A binder for this target, a bacterial MbtH-like domain-containing protein, faces a surface of mixed character. Tryptophans (Trp23, Trp33, Trp53), prolines (Pro30, Pro58) and Met56 offer broad greasy patches, and a helix adds Leu61 and Leu65. Between them sit charges: Arg42 and Arg57 are positive, Asp50 and Asp55 negative. The strand from Gln19 to Trp23 also exposes backbone that can hydrogen-bond. A good binder must cover the grease, answer the charges and satisfy the backbone all at once.

Target sequence: MSWDHPDTHFHVVRNEEGQYSIWPDYKTVPAGWESTGFQGGRDECLAHIDTVWTDMRPLSLQRALAGA

The binder is a nanobody, which meets the target mainly through its three variable loops, CDR1, CDR2 and CDR3. Residue numbers simply count along each chain as shown.

Starting design: QVQLQESGGGLVQAGGSLRLSCAASGGTSSVIRMAWFRQAPGKAREFAAGIKTISGTTDYEDSVKGRFTISRDNAKNTMYLQMNSLKPEDTAVYYCAAYSAEPSELSPSYEESWYWGKGTQVTVSS

Here is the predicted structure of the unmutated complex.
Amino acid sequence: MSWDHPDTHFHVVRNEEGQYSIWPDYKTVPAGWESTGFQGGRDECLAHIDTVWTDMRPLSLQRALAGA
Amino acid sequence: QVQLQESGGGLVQAGGSLRLSCAASGGTSSVIRMAWFRQAPGKAREFAAGIKTISGTTDYEDSVKGRFTISRDNAKNTMYLQMNSLKPEDTAVYYCAAYSAEPSELSPSYEESWYWGKGTQVTVSS
Repeated sequence: MSWDHPDTHFHVVRNEEGQYSIWPDYKTVPAGWESTGFQGGRDECLAHIDTVWTDMRPLSLQRALAGA
Repeated sequence: QVQLQESGGGLVQAGGSLRLSCAASGGTSSVIRMAWFRQAPGKAREFAAGIKTISGTTDYEDSVKGRFTISRDNAKNTMYLQMNSLKPEDTAVYYCAAYSAEPSELSPSYEESWYWGKGTQVTVSS
């Protein structure tokens, strides 16, 4: 399956730092990420992330940059 | 892969204004967050302003709230930072950042989902 195909089914995944991504349902979720249980088409999953990812100040990213 | 290019930096007197631009290209359809970070001399890079690309929701670091406005032109895939009432403390390199929710390879290192521009210098003199 292709990420580009309009019928590709995704689930929303989240890492330990509270960041979100979409992931195709036919692939194993990589280490460090867990499914959130939300599934749908590409645009549905992106809209869901826009709603549920409320932390606008990515403190985990800032800490990572400071440790570099 | 997302590429970001900042412009609009420069030298300005205190009390003045500048508008920064960040043009995004490449795989931008999955970019769900964009932000400006800044790095003052001798300091760590820190969040200044952010925008959600779908809802348009914004947030600001407390020291810039009321003076800076982040916005986005969807047709041009360009984010702007309008900086008013500039102070010498605003002197920094300003970086555009974007988060892609559809990376080609999902990685445990969450830094790799963030893309960065090269930065643009803003210098505010008194």

Every structure and every verdict on binding below was computed, and none has been tested at the bench. Each round applied its edits to the running best, which was replaced only if the new version was predicted to bind more strongly.

The first round made I54V/D59P/Y110M. In CDR2, Ile54 lay against the target's Leu46 and Asp50, while Asp59 touched Met56 and formed a salt bridge with Arg57. In CDR3, Tyr110 covered Glu17, Gln19, Ser60, Leu61 and Ala64, and its side chain hydrogen-bonded to the backbone of Ser60 and Leu61. Together the edits were predicted to weaken binding, so the running best stayed put. Val54 kept only Asp50, Pro59 brushed Met56, Met110 grazed Gln19, and the whole binder shifted. Proline has no charge to offer Arg57, which may be part of the loss, but the three edits cannot be separated.

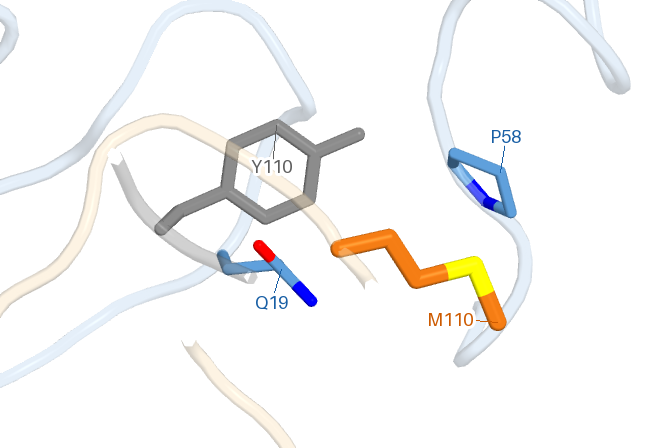
Y110M, with the old binder laid onto the new pose, near target residues Gln19 and Pro58; the old side chain is gray, the new one orange and the target blue. Each close-up shows one of several predicted models, with close polar atoms joined by dashes; the text counts only contacts that most of the models share.

The next round tried Y99R/A101L/E102S, all in CDR3. Tyr99 packed on the target's Gln19, Tyr20 and Trp53 and hydrogen-bonded to Ser21 and to the backbone of Tyr20. Ala101 paired backbone to backbone with Ile22, and Glu102 lay on Trp3 and Ile22 while bridging to Arg42. This trio, too, was predicted to weaken binding and was dropped. Arg99 kept Trp53 and the Tyr20 backbone, Leu101 reached Ser21, Leu46 and Ile49, and Ser102 kept only Trp3. An uncharged serine cannot pair with Arg42, a likely contributor.

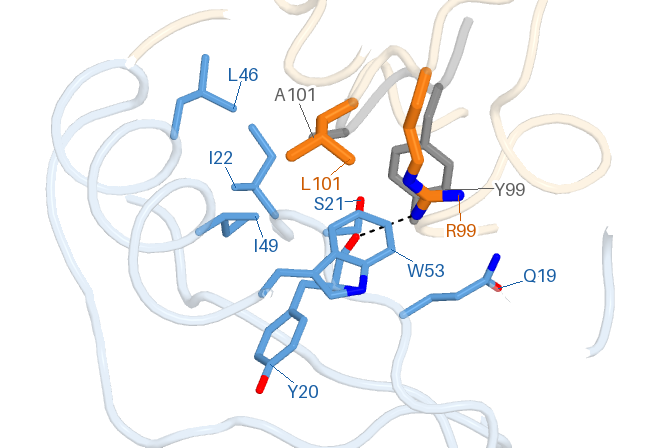
Y99R and A101L beside target residues Gln19, Tyr20, Ser21, Ile22, Leu46, Ile49 and Trp53.

Then came K52N/Y110T/W114T. The side chain of Lys52, in CDR2, hydrogen-bonded to the backbone of the target's Asp50 and Trp53 and packed on Asp50 and Met56. Tyr110 had the contacts described above, and Trp114, also in CDR3, rested on Pro58 and Leu61. The combination was predicted to weaken binding severely, leaving the running best unchanged. The modelling found no trustworthy placement for this variant, so its contacts cannot be read. Replacing two large aromatics with small, polar threonines probably gave up much greasy cover.

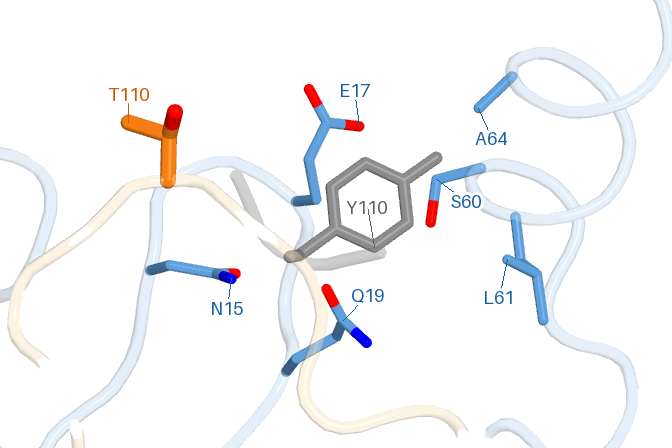
Y110T, with the variant laid onto the earlier design's pose, near target residues Asn15, Glu17, Gln19, Ser60, Leu61 and Ala64.

T57R/E102M/W114I followed. Thr57 in CDR2 only grazed the target's Met56; Glu102 bridged to Arg42 and lay on Trp3 and Ile22; Trp114 covered Pro58 and Leu61. Binding was predicted to weaken, and the edits were not kept. Arg57 of the binder still did no more than graze Met56. Met102 packed on Trp3, Ile22 and Arg42, and Ile114 held Leu61 but not Pro58. Methionine can touch Arg42 but cannot answer its charge, which may have counted against the trio.

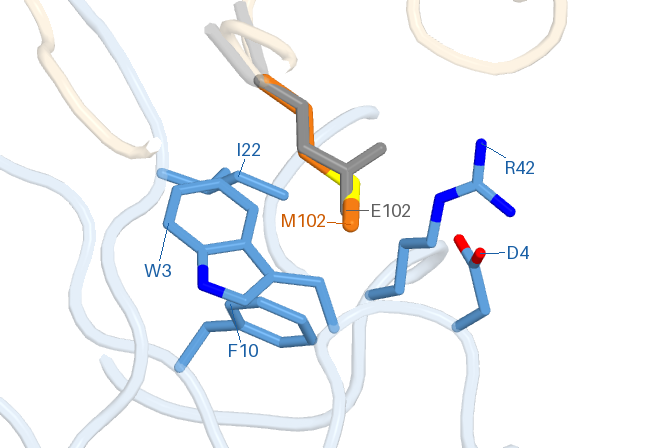
E102M beside target residues Trp3, Asp4, Phe10, Ile22 and Arg42.

The next edits were S30N/G50K/P108Y. Ser30 in CDR1 hydrogen-bonded to the target's Arg42, Gly50 in CDR2 had a faint contact with Met56, and Pro108 in CDR3 sat loosely near Ala31 and Trp33. A large loss of binding was predicted, and the running best stood. With no reliable pose for the variant, there were no new contacts to explain the result. One possible factor is that lysine put a charge beside greasy Met56.

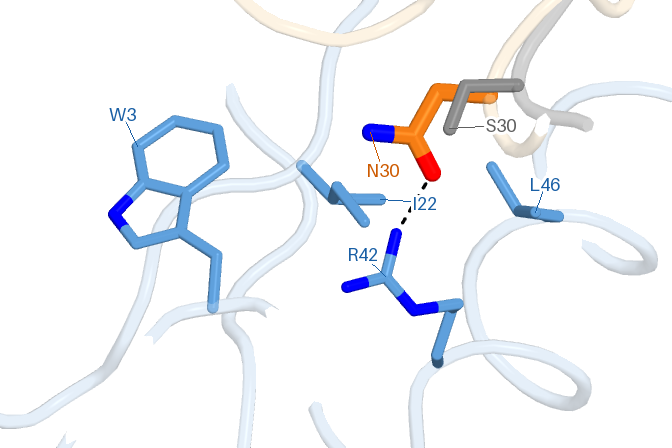
S30N beside target residues Trp3, Ile22, Arg42 and Leu46.

Another CDR3 round combined Y99R/Y110L/W114Y. Tyr99 held Gln19, Tyr20, Ser21 and Trp53 of the target, Tyr110 spanned Glu17 to Ala64, and Trp114 lay on Pro58 and Leu61. The set was predicted to weaken binding and went no further. Arg99 kept its hydrogen bonds and Trp53 but no longer packed on Gln19 or Tyr20. Leu110 still covered Glu17, Gln19, Ser60 and Leu61, and Tyr114 kept only Leu61. Leucine has no hydroxyl to replace Tyr110's hydrogen bonds, a plausible but unisolated cost.

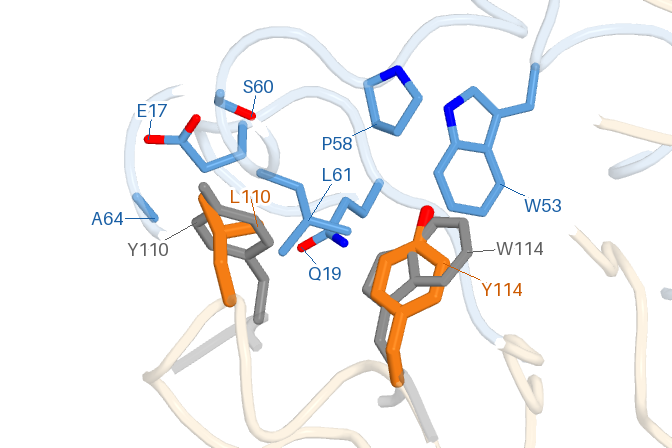
Y110L and W114Y beside target residues Glu17, Gln19, Trp53, Pro58, Ser60, Leu61 and Ala64.

T53S/Y99F/P108S came next. Thr53 in CDR2 made slight contact with the target's Asp50, Pro108 was loosely placed near Ala31 and Trp33, and Tyr99 had its full set of contacts. Once more the prediction was weaker binding, with no change to the running best. Ser53 had no lasting contact and Ser108 just reached Ala31. Phe99 still packed on Gln19 and Trp53 but made no hydrogen bonds. Since phenylalanine is tyrosine without the hydroxyl, that missing group is a reasonable suspect.

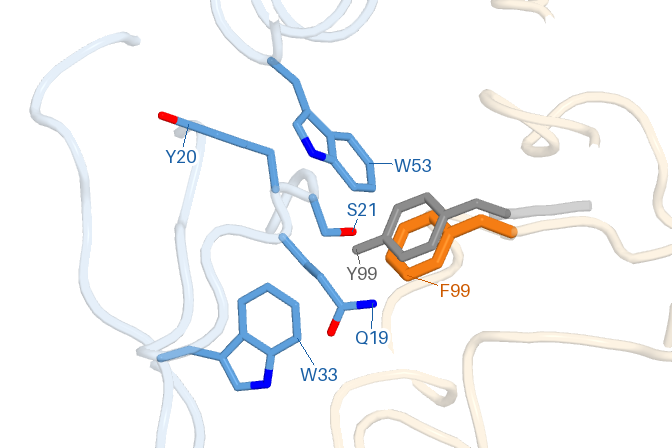
Y99F beside target residues Gln19, Tyr20, Ser21, Trp33 and Trp53.

The following round made S29Q/G50I/S100R. Ser29 in CDR1 hydrogen-bonded to the target's Arg42, Gly50 had its faint contact with Met56, and Ser100 in CDR3 just reached Ser21. This time the edits were predicted to strengthen binding, and all three were carried forward. Gln29 packed on Arg42, Ile50 packed on Met56, and Arg100 had no steady partner on the target. Ile50 adds greasy surface against Met56, which may account for some of the gain, though its companions were never tested apart from it.

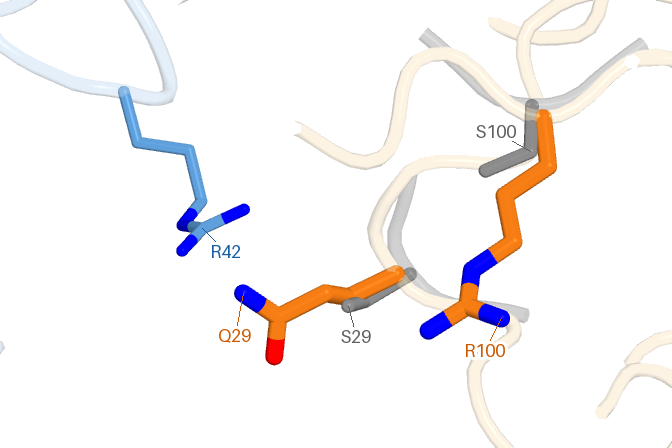
S29Q and S100R near target residue Arg42.

On this new running best, the edits were Y99W/S107T/E111W, all in CDR3. Tyr99 now packed on the target's Gln19 and Trp53 and hydrogen-bonded to the backbone of Tyr20. Ser107 hydrogen-bonded to Trp33 through its own backbone, and Glu111 skimmed Leu61. The trio was predicted to weaken binding and was set aside. Trp99 gained Trp33 and kept the rest, Thr107 barely met Trp33, and Trp111 only brushed Leu61 and Ala64. The loss of the backbone bond at 107 may matter more than the extra aromatic surface.

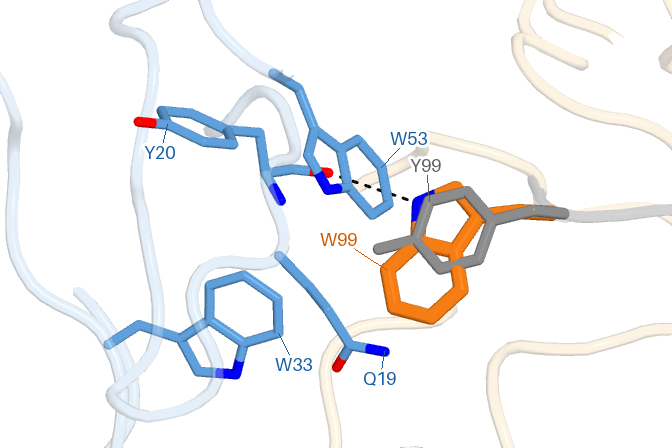
Y99W beside target residues Gln19, Tyr20, Trp33 and Trp53.

I54W/Y99D/S107D was next. Ile54 lay on the target's Leu46 and Asp50, Tyr99 on Gln19 and Trp53, and the backbone of Ser107 bonded to Trp33. Binding was predicted to weaken greatly, so the running best held. Trp54 spread over Asp43, Leu46, Ala47 and Asp50, yet Asp99 hardly met Trp53 and Asp107 had no steady contact. A small, charged aspartate is a poor stand-in for tyrosine against tryptophan, which fits the outcome.

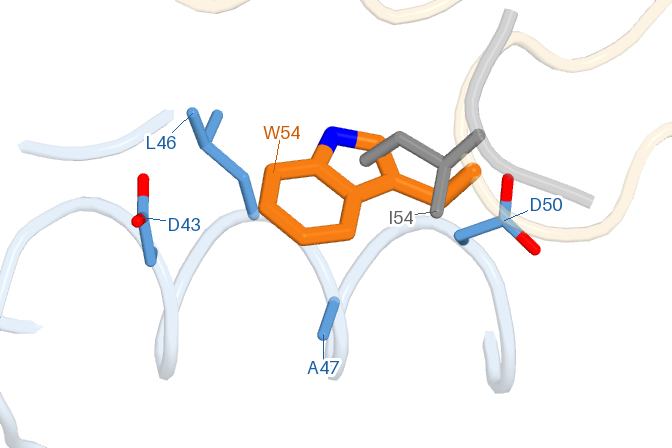
I54W beside target residues Asp43, Leu46, Ala47 and Asp50.

Next came I54F/A101L/L106P. Ile54 again covered the target's Leu46 and Asp50, Ala101 sat lightly among Tyr20, Ser21, Ile22 and Leu46, and Leu106 in CDR3 packed on Trp23, Pro30 and Trp33. A large drop in binding was predicted, and none of the edits was kept. Phe54 held only Leu46, Leu101 packed on Ser21, and Pro106 lost steady contact altogether. Uncovering the greasy patch around Trp23 and Trp33 is the likeliest reason, though the edits came together.

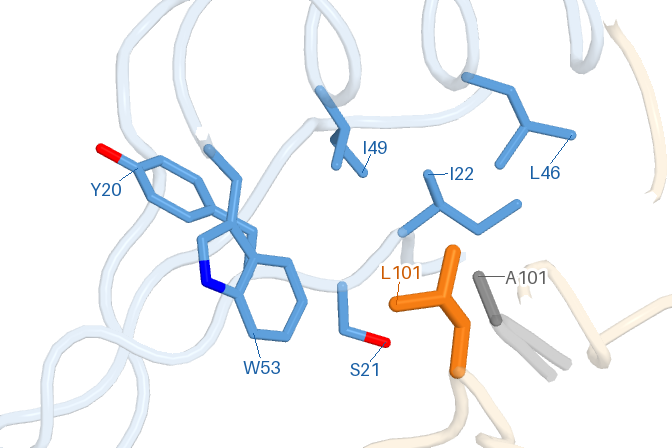
A101L beside target residues Tyr20, Ser21, Ile22, Leu46, Ile49 and Trp53.

S55L/A101L/Y110L followed. Ser55 in CDR2 hydrogen-bonded to the target's Asp50 through both backbone and side chain. Ala101 kept its light contacts, and Tyr110 lay on Glu17, Gln19, Leu61 and Ala64, with its backbone bonded to Gln19. This combination was predicted to weaken binding by a wide margin and was discarded. Leu55 kept only the backbone bond while packing on Asp50 and Thr51, Leu101 reached Ser21 and Ile49, and Leu110 had no steady contact. Leucine's greasy side chain cannot hydrogen-bond to Asp50, a probable part of the loss.

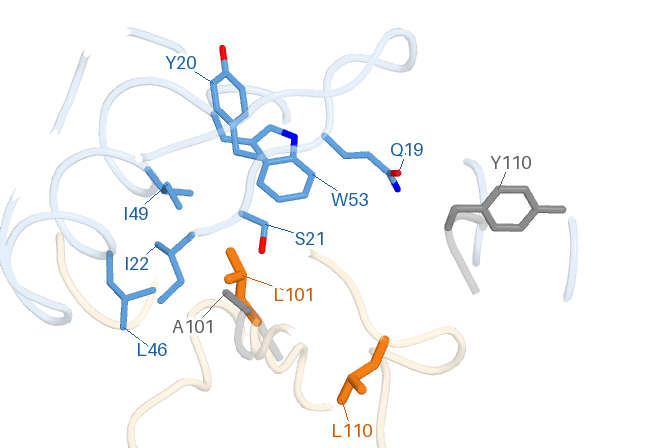
A101L and Y110L beside target residues Gln19, Tyr20, Ser21, Ile22, Leu46, Ile49 and Trp53.

The next set was S55N/Y99E/S107G. Ser55 bonded twice to the target's Asp50, Tyr99 packed on Gln19 and Trp53 and bonded to the Tyr20 backbone, and Ser107 paired with Trp33 through its backbone. The prediction was much weaker binding, so the design reverted to the running best. Asn55 actually added contacts with Asp50, but Glu99 kept only Trp53 and Gly107 just grazed Trp23. The losses in CDR3 probably outweighed the gain in CDR2.

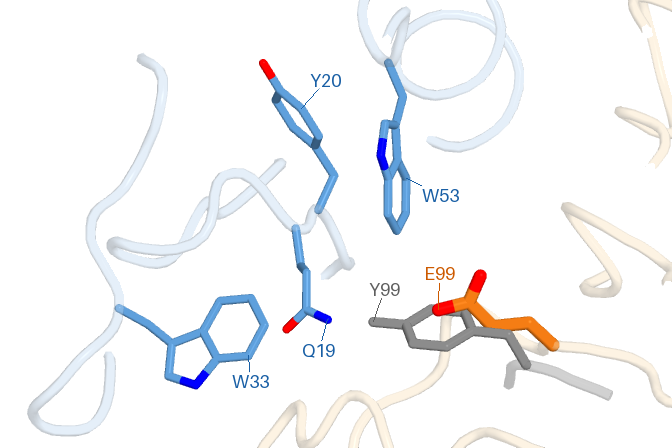
Y99E beside target residues Gln19, Tyr20, Trp33 and Trp53.

A single edit, R33D, came next. The side chain of Arg33, in CDR1, hydrogen-bonded to the backbone of the target's Trp53 and Asp55 and packed on Trp53 and Met56. Alone, the edit was predicted to weaken binding drastically, and it was rejected. Asp33 scarcely touched Trp53. Swapping a long positive side chain for a short negative one, close to the target's own Asp55, likely cost both reach and favorable charge.

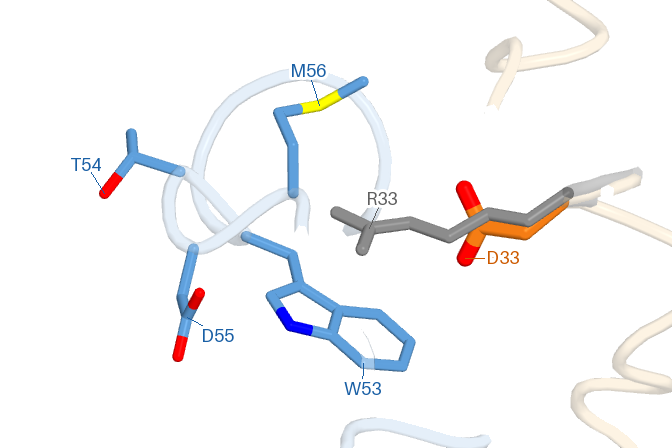
R33D beside target residues Trp53, Thr54, Asp55 and Met56.

R100D/S104P/Y110I then altered CDR3 at three places. Arg100 had no steady partner on the target, Ser104 hovered near Trp23, and Tyr110 lay on Glu17, Gln19, Leu61 and Ala64 with its backbone bonded to Gln19. The trio was predicted to strengthen binding and became the running best. Asp100 still had no steady partner, and Pro104 lightly met Trp23 and Lys27. Ile110 kept the backbone bond and exchanged Ala64 for Ser60. These small changes do not clearly explain the gain.

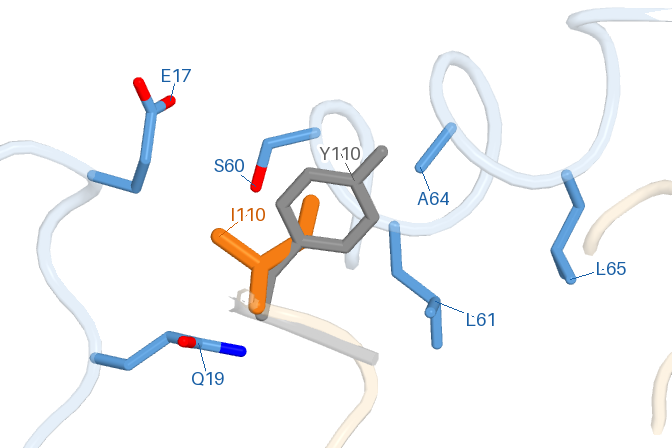
Y110I beside target residues Glu17, Gln19, Ser60, Leu61, Ala64 and Leu65.

Another single edit, I110V, followed at the same position. Ile110 packed on the target's Glu17, Gln19, Ser60 and Leu61, with its backbone bonded to Gln19. By itself, the edit was predicted to strengthen binding further, and it was carried forward. Val110 kept everything except Leu61. Fewer contacts do not explain a gain; perhaps the smaller side chain simply sits there with less crowding.

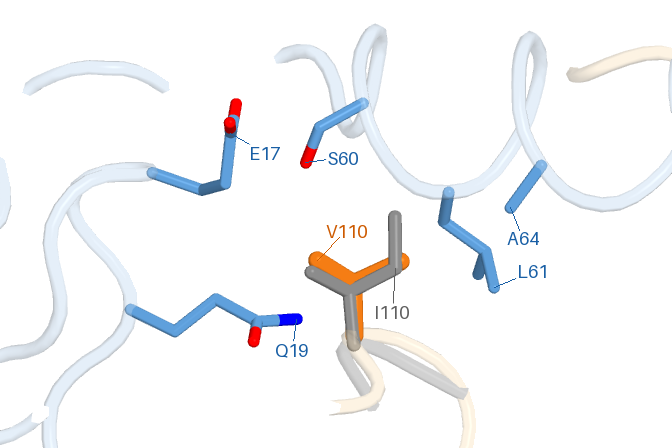
I110V beside target residues Glu17, Gln19, Ser60, Leu61 and Ala64.

The next round combined Q29S/Y99R/V110L. Gln29 now only skimmed the target's Arg42 and Leu46, Tyr99 packed on Gln19, Tyr20 and Trp53 and bonded to the Tyr20 backbone, and Val110 held Glu17, Gln19 and Ser60. Binding was predicted to weaken sharply, and the edits were refused. Ser29 made the same slight contacts, Arg99 lost its packing on Gln19 and Tyr20, and Leu110 kept its packing but not its backbone bond to Gln19. That lost bond and the poorer cover at 99 both fit the result.

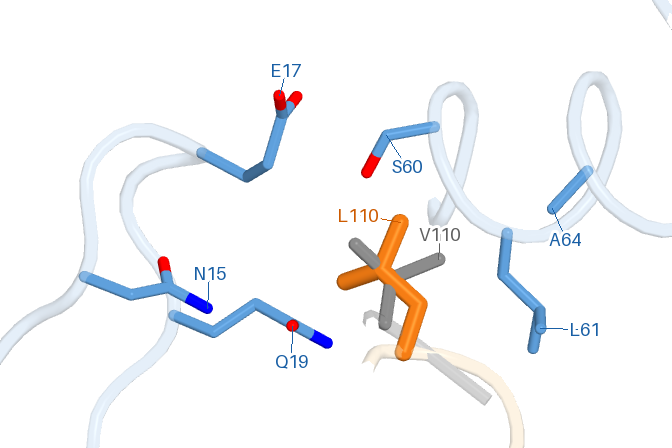
V110L beside target residues Asn15, Glu17, Gln19, Ser60, Leu61 and Ala64.

The overall best is therefore the design that came out of the I110V round. It differs from the start by S29Q/G50I/S100D/S104P/Y110V and is predicted to bind far more strongly.

Final design: QVQLQESGGGLVQAGGSLRLSCAASGGTQSVIRMAWFRQAPGKAREFAAIIKTISGTTDYEDSVKGRFTISRDNAKNTMYLQMNSLKPEDTAVYYCAAYDAEPPELSPSVEESWYWGKGTQVTVSS

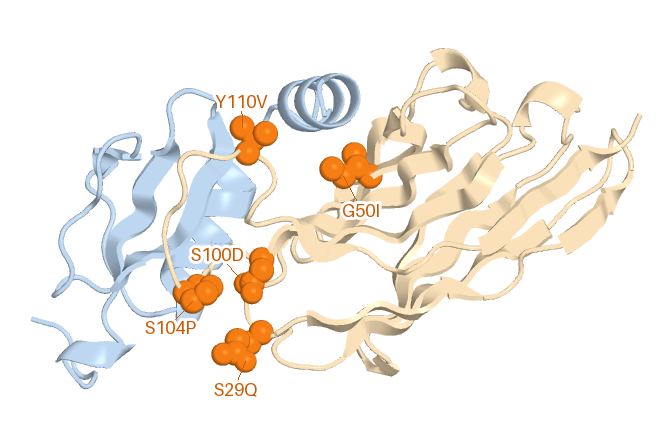
The whole final complex, with the target pale blue, the binder pale orange, and the side chains that differ from the start shown as orange spheres.

What does this target want from a binder? The clearest lesson is at position 33, where the predictions favor a long, positive arginine that reaches the backbone of Trp53 and Asp55; aspartate alone was costly. At 110 they favor a compact, greasy side chain. Valine beat isoleucine in a direct test, while methionine, threonine and leucine appeared only in losing combinations.

Other lessons are less certain because edits came together. Tyr99 seems worth keeping, since it joins aromatic packing to a hydrogen bond, and arginine, phenylalanine, tryptophan, aspartate and glutamate all appeared in weaker designs. Leu106 and Trp114 supply greasy cover, Glu102 answers Arg42, and Asp59 answers Arg57. In CDR2, isoleucine at 50 suits Met56, Ile54 covers Leu46, Ser55 bonds to Asp50, and Lys52 reaches nearby backbone. Small residues at 101 and 107 accompany backbone bonds to Ile22 and Trp33, and no replacement there was kept.

The predictions advise against putting negative charge near Asp55, trading greasy cover for small polar groups, or assuming that a bigger side chain, or a longer list of contacts, means a better binder.